# Designing a minibinder for ribosomal protein L7ae

The target is 50S ribosomal protein L7ae from Eubacteriales.

Target sequence: MKVKLINDKFLSLLGLCQKAGKMISGSMQCESAVRSGKVHLLIISEEASEATIDEFTHLCTNRNIPLIITGDKDELGSAIGKHSRTLLAVSDPVFKKLLLKKYQEIQHGGDR

Starting binder: MSLLEELLDKNDEEVKYMYNALLNKQAKEIKKLKNEPYEIPADEVADEFFKDIVFYLIEELDKELREELGEEFYKELYKEFKKQFKKVVKKAQ

Backbone model:
């Protein structure tokens, strides 16, 4: 099995975001937070169902919220010190910038 | 200027924001635990916070600089961090 889905730097930032109190997790909590305008970035596990991905893609697109699909549920849960997680919602715009910057570095790290 | 301040200044303003947000959040969490008579995990909270944030701050440094950092650097950085953390905990509401 391929083991590298997310690098340690991105996972570390997720953990820091959680410790700063700027992370929301859980399907109902994330949906509520998106609809109420509290979410600045949504992260969805690659293992999420097509229905879940479609639902949150529409919610985020309609609200101009960036969305990342990455990682398995166990990696995302472990990054924030919890059990498996399908959805992580970032509730702070500065943490959004930090996470997006790191994600883009992962996506382009091999080409530079 | 202190060692901690120099390290933070080598990082972007967003990283400094993150450091301060974490510092204040962790200090508030410790204040909530003040009513415990026999279990004061403040040093453990500070230690875990330091380990997490130092990893991030160091990771963004140039590779050559990272490789030159030794045990004495981390000891001094930790001393400065603990002093700041205790100060913030005293001020937290």
């Amino acid at each position: 099995m391929k083991v590298k889905l997310i690098n340690d730097k991105f996972l570390s930032l997720l953990g820091l975001c959680q410790k700063a109190g700027k992370m929301i997790s859980g399907s109902m909590q994330c949906e509520s937070a998106v609809r109420s305008g509290k979410v600045h970035l949504l992260i969805i596990s690659e293992e999420a169902s097509e229905a879940t991905i479609d639902e949150f893609t529409h919610l985020c697109t309609n609200r101009n919220i960036p969305l990342i699909i990455t990682g398995d549920k166990d990696e995302l849960g472990s990054a924030i010190g919890k059990h498996s997680r399908t959805l992580l919602a970032v509730s702070d715009p500065v943490f959004k910038k930090l996470l997006l910057k790191k994600y883009q570095e992962i996506q382009h790290g091999g080409d530079r | 200027m202190s060692l901690l301040e120099e390290l933070l200044d080598k990082n972007d303003e967003e990283v400094k924001y993150m450091y301060n947000a974490l510092l204040n959040k962790q200090a508030k969490e410790i204040k909530k635990l003040k009513n415990e008579p026999y279990e004061i995990p403040a040093d453990e909270v500070a230690d875990e916070f330091f380990k997490d944030i130092v990893f991030y701050l160091i990771e963004e440094l140039d590779k050559e600089l990272r490789e030159e950092l030794g045990e004495e650097f981390y000891k001094e950085l930790y001393k400065e961090f603990k002093k700041q953390f205790k100060k913030v905990v005293k001020k937290a509401q």

Every structure and outcome here is predicted by computation, not measured.

## The surface from target K9 to G21

What happens when the binder takes L22->V/E59->S? L22 rests against target L16, K19 and A20, and E59 against target K9. Computed binding goes up sharply, and this variant becomes the running best. V22 keeps L16 and A20, S59 forms a backbone hydrogen bond with K9, and binder E14 gains a salt bridge to target K97. Shorter side chains may let the helices seat better, though neither mutation can be credited alone.

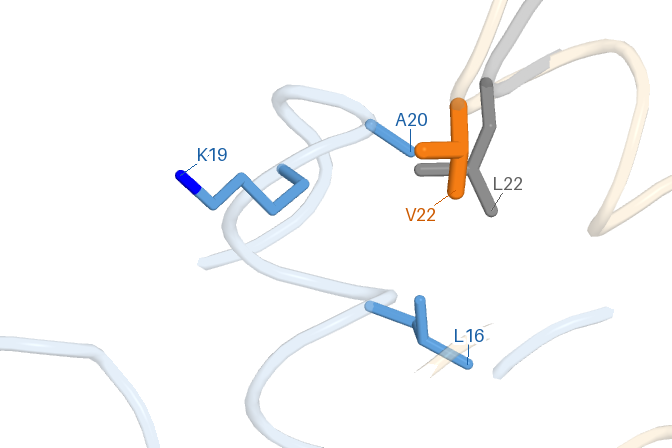
L22->V beside target L16, K19 and A20, with the old side chain gray, the new one orange and the target's residues blue. Throughout, dashed lines are the polar contacts of just the one model drawn; some don't hold up in repeat predictions, and the text doesn't count them.

How does K25->N/F49->L/Y56->F fare? K25 lies along target K19, A20 and G21, F49 meets K19, and Y56 meets L13 and K102. The variant ranks higher, and all three mutations carry forward. N25 hydrogen-bonds to the K19 backbone, L49 still touches K19, F56 adds target L16, and binder D52 regains a salt bridge to K19. Removing a positive charge near a target lysine plausibly helps, as may a more hydrophobic ring beside the leucines.

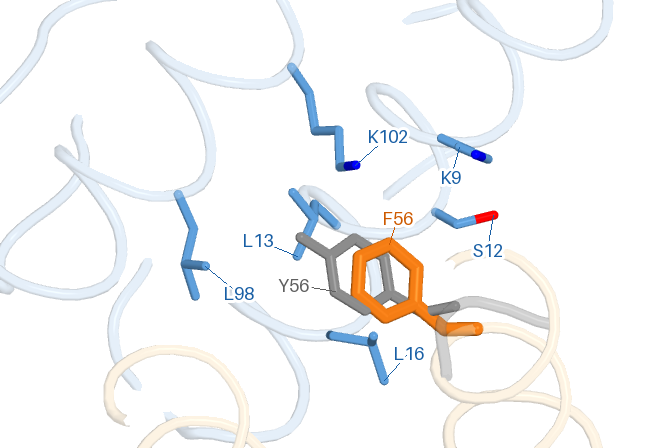
Y56->F among target L13, L16 and K102.

## Target lysines and the patch around V94

What does D12->E/E48->W/R66->I do? D12, in a binder loop, forms a salt bridge with target K101, E48 grazes target K19, and R66 has no lasting target contact. The variant comes out far behind in the prediction. W48 leans on K19, but E12 loses K101, and binder E14 lets go of target V94 and K97. The longer loop residue may unsettle this edge, although the other mutations could contribute.

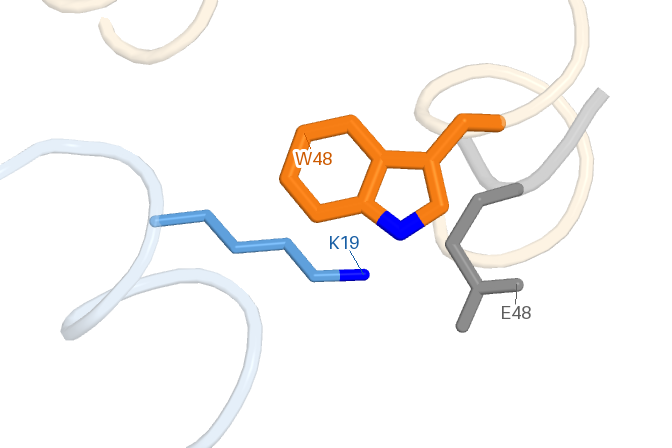
E48->W next to target K19.

Does E14->D/D52->N change the ranking? E14 lies against target V94, K97 and L98 and pairs with the K97 charge, while D52 pairs with target K19. The ranking is about level, so the running best stays. D14 keeps its salt bridge, N52 only brushes target L16 and K19, and binder D12 loses its bridge to target K101. The K19 and K101 salt bridges therefore seem dispensable here.

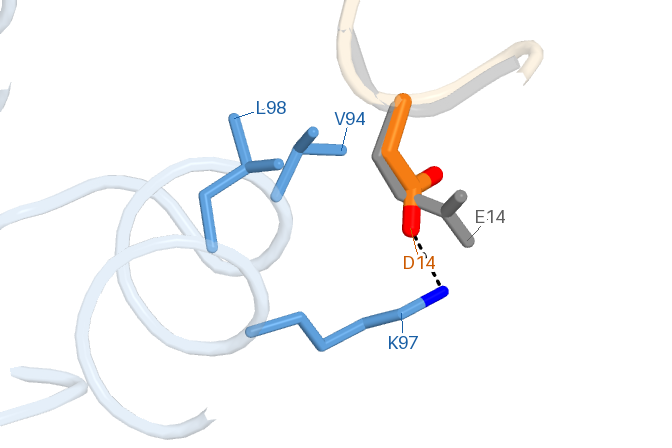
E14->D beside target V94, K97 and L98.

What follows from E14->V/Y17->F? E14 pairs with target K97, while Y17 hydrogen-bonds to target D92 and covers D92, V94 and F95. The change is predicted to weaken binding. V14 touches K97 and L98 without a salt bridge, and F17 keeps only V94. Both mutations remove polar groups that probably anchor the rim of this hydrophobic patch.

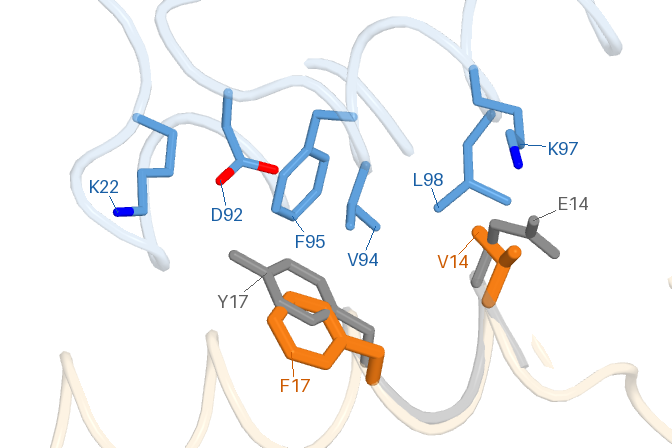
E14->V/Y17->F facing target D92, V94, F95, K97 and L98.

## Around target L16, A20 and K9

Where does A21->W/S59->Y rank? A21 sits just within reach of target A20 and F95, and S59 has its backbone hydrogen bond with target K9. It ranks far lower than the running best. W21 presses on A20, Y59 has no stable partner, and the binder shifts, losing a salt bridge between its E60 and K9. At least one ring is probably too bulky for its site.

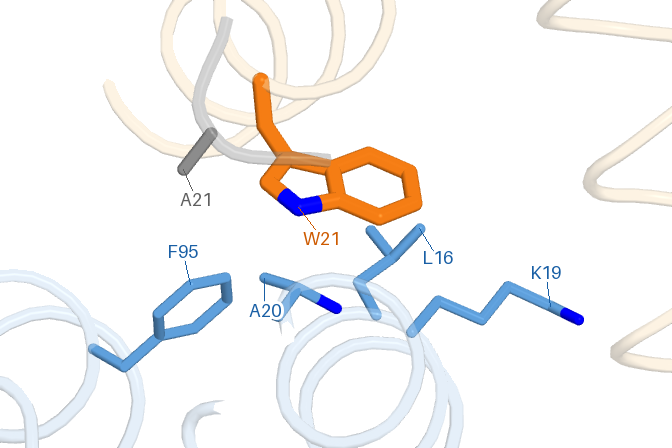
A21->W near target L16, K19, A20 and F95.

What is the effect of M18->I/V22->M/R66->K? M18 spans target L16, F95 and L98, V22 touches L16 and A20, and R66 makes no steady contact. Computed binding goes down steeply. M22 keeps the same partners and K66 stays unengaged, but I18 no longer reaches L16, and binder Y17 and F56 lose target F95 and K102, respectively. A branched residue at 18 or a longer one at 22 may distort the central packing.

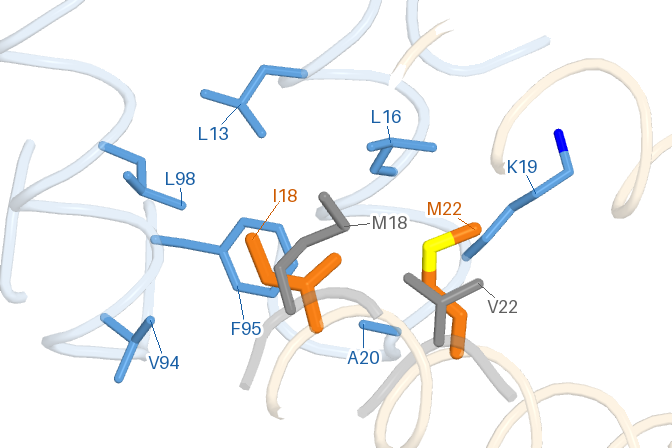
M18->I/V22->M against target L16, A20, F95 and L98.

How does N25->Y/S59->A compare? N25 bonds to the backbone of target K19 and touches A20, while S59 contacts target K9. Predicted binding is essentially unchanged, and neither mutation is kept. Y25 lies across K19, A20 and G21, perhaps making up for the lost hydrogen bond. A59 retains the backbone bond with K9, which needs no serine hydroxyl.

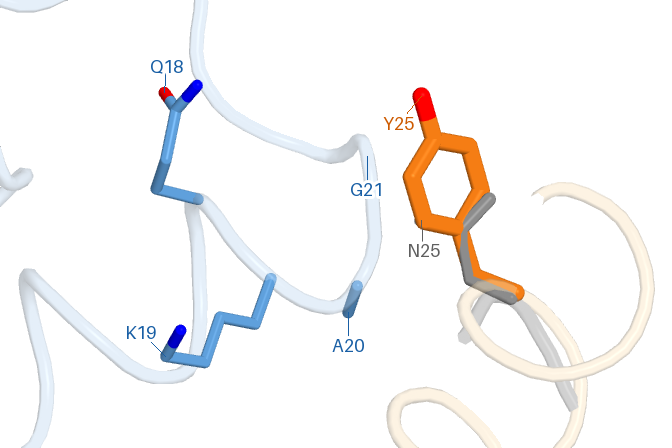
N25->Y alongside target K19, A20 and G21.

What about V22->A/N25->V? V22 sits on target L16 and A20, and N25 bonds to the target's K19 backbone. This pair is predicted to weaken binding greatly. A22 scarcely reaches the target, and V25 touches only A20. The likely cost is thinner packing together with a hydrogen bond that nothing replaces.

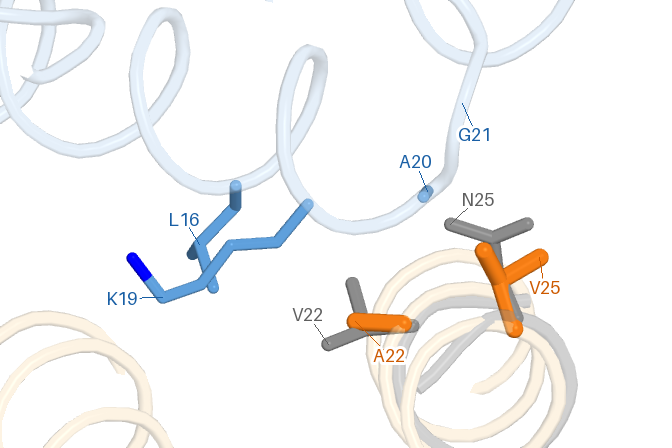
V22->A/N25->V near target L16, K19, A20 and G21.

How does the prediction respond to E14->D/N25->E/L49->P? E14 pairs with target K97, and both N25 and L49 contact target K19. The variant comes out far behind. D14 keeps the salt bridge, E25 lies on K19, A20 and G21 without the hydrogen bond, and P49 hardly meets K19. Since D14 is tolerated earlier, suspicion falls on E25, or on proline disturbing the binder's third helix at this position.

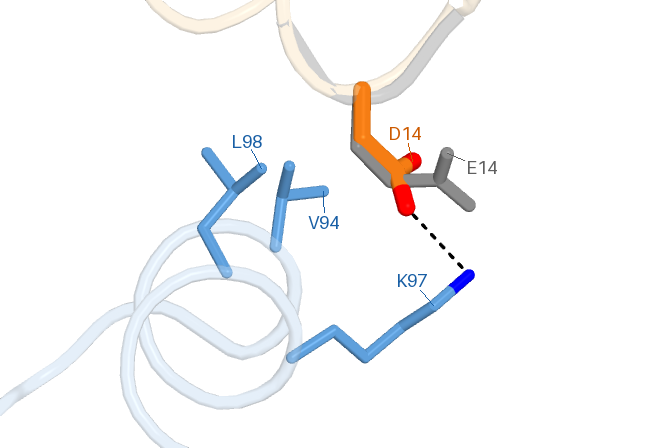
E14->D with target V94, K97 and L98.

## The face around target F95 and L98

What comes of Y17->R/M18->K? Y17 covers target D92, V94 and F95, and M18 nestles among target L16, F95 and L98. The variant ranks far lower. The prediction cannot place the binder reliably, so no new contacts can be assigned. Burying positive charges on a hydrophobic patch bordered by lysines is probably costly.

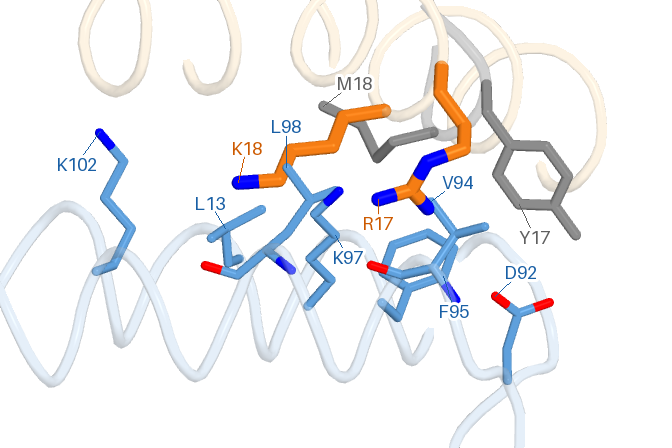
Y17->R/M18->K overlaid on the earlier design's pose, near target D92, V94, F95 and L98.

And how does Y17->F/M18->K, which replaces the same two residues over target F95, turn out? Computed binding again goes far down, with no dependable placement. F17 appears earlier in a variant that still docks, so K18 is the likelier cause, putting a charge where methionine meets nonpolar side chains.

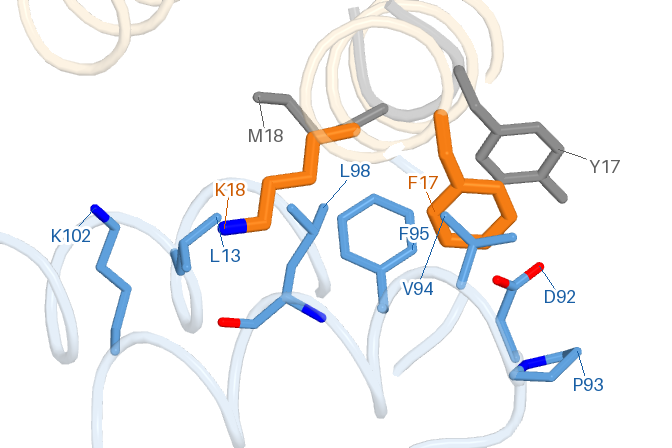
Y17->F/M18->K overlaid on the earlier design's pose, near target D92, V94, F95 and L98.

Where does E14->Y/A21->N/L49->A land? E14 has its salt bridge to target K97, A21 skims target A20 and F95, and L49 rests on target K19. It comes out behind in the prediction. Y14 keeps its neighbors but trades the salt bridge for a hydrogen bond, N21 grazes target A20 and K22, and A49 nearly loses K19. The missing charge pair and reduced packing may both matter.

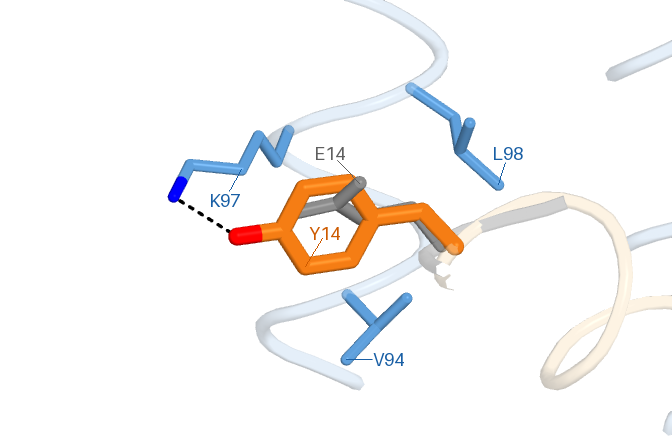
E14->Y against target V94, K97 and L98.

## The rims near target K97, G21 and D92

What does E14->D/N25->H bring? The old residues bond to target K97 and the target's K19 backbone, respectively. Computed binding holds about steady, and the running best stands. D14 preserves the salt bridge, and H25 spreads over K19, A20 and G21. As with tyrosine, a ring seems a fair exchange for the asparagine's hydrogen bond.

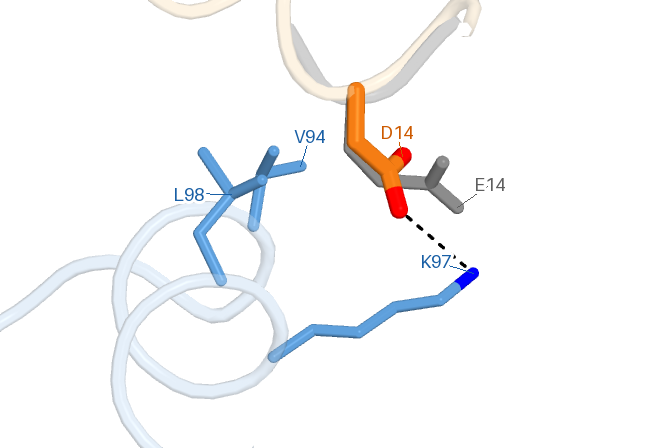
E14->D facing target V94, K97 and L98.

How does D12->E/N25->Y/R66->H perform? D12 pairs with target K101, N25 bonds to target K19, and R66 has no regular target partner. It ranks far lower. Neither E12 nor H66 holds the target, Y25 touches A20 and G21, and binder Q26, F56 and E60 lose contacts with target K19, K102 and K9, respectively. Y25 is tolerated elsewhere, which points to position 12 or 66, but these always change together and cannot be separated.

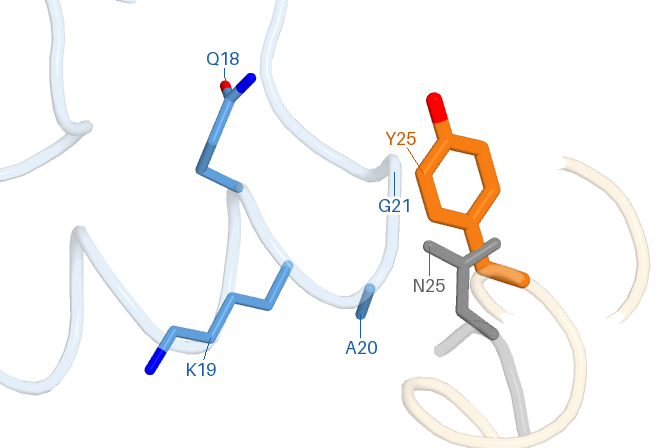
N25->Y near target K19, A20 and G21.

What happens with Y17->F/Q26->L? Y17 hydrogen-bonds to target D92, and Q26 to the backbone of target K19. Computed binding goes down. F17 again keeps only target V94, and L26 touches K19 without bonding to it. The repeated pattern suggests that the tyrosine hydroxyl positions its ring, though the lost Q26 bond may also count.

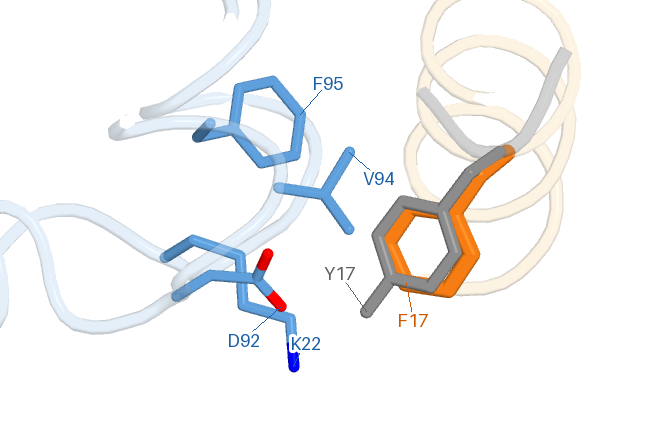
Y17->F beside target D92, V94 and F95.

## The binder's third helix opposite target L16 and K19

What is the result of D52->P/I53->V? D52 forms a salt bridge with target K19, and I53 lightly touches target L16. The pair is predicted to strengthen binding and joins the running best. P52 only brushes L16 and K19, and V53 only brushes L16, so the contacts do not explain the gain.

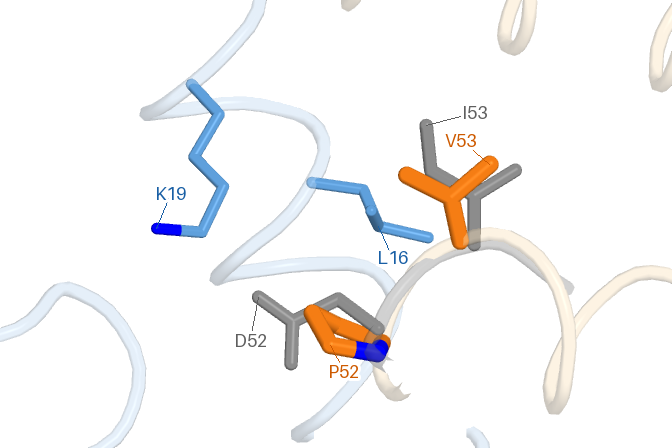
D52->P/I53->V opposite target L16 and K19.

## The whole interface

The best design overall carries L22->V/K25->N/F49->L/D52->P/I53->V/Y56->F/E59->S. It ranks far higher than the start, and its interface is confidently predicted.

Final binder: MSLLEELLDKNDEEVKYMYNAVLNNQAKEIKKLKNEPYEIPADEVADELFKPVVFFLISELDKELREELGEEFYKELYKEFKKQFKKVVKKAQ

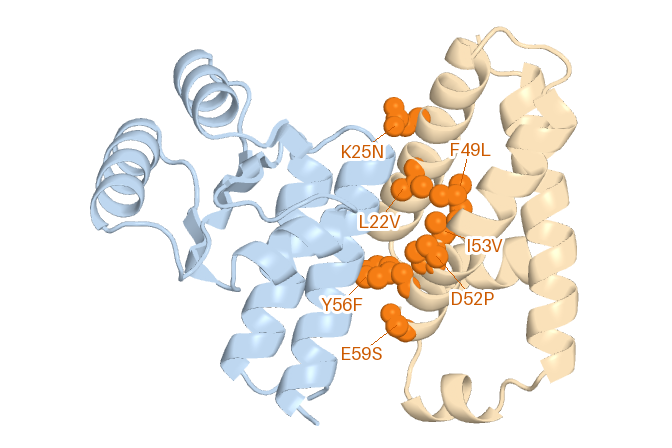
The final complex, with the target pale blue, the binder pale orange and the side chains that differ from the start as orange spheres.

The predictions favor a hydrophobic center with polar anchors around it. In the center, they favor flexible, nonpolar M18 against target L16, F95 and L98, medium-sized V22 against L16 and A20, and aromatic F56 against L13, L16 and K102. On one rim, they favor Y17 with its hydroxyl on target D92, and either acidic residue at binder position 14 for target K97. Around target K19, they favor asparagine or a ring at binder position 25, hydrogen-bonding glutamine at 26 and leucine at 49. Binder positions 21 and 59 appear best kept small, and 52 needs no charge.

The predictions disfavor a charge at binder position 18, bulky rings at 21 and 59, alanine or methionine at 22, and changing D12 and R66 together. Proline depends on its site, appearing in the best design at 52 and in a much lower-ranked one at 49. Because every variant combines mutations, each of these single-position preferences remains an inference.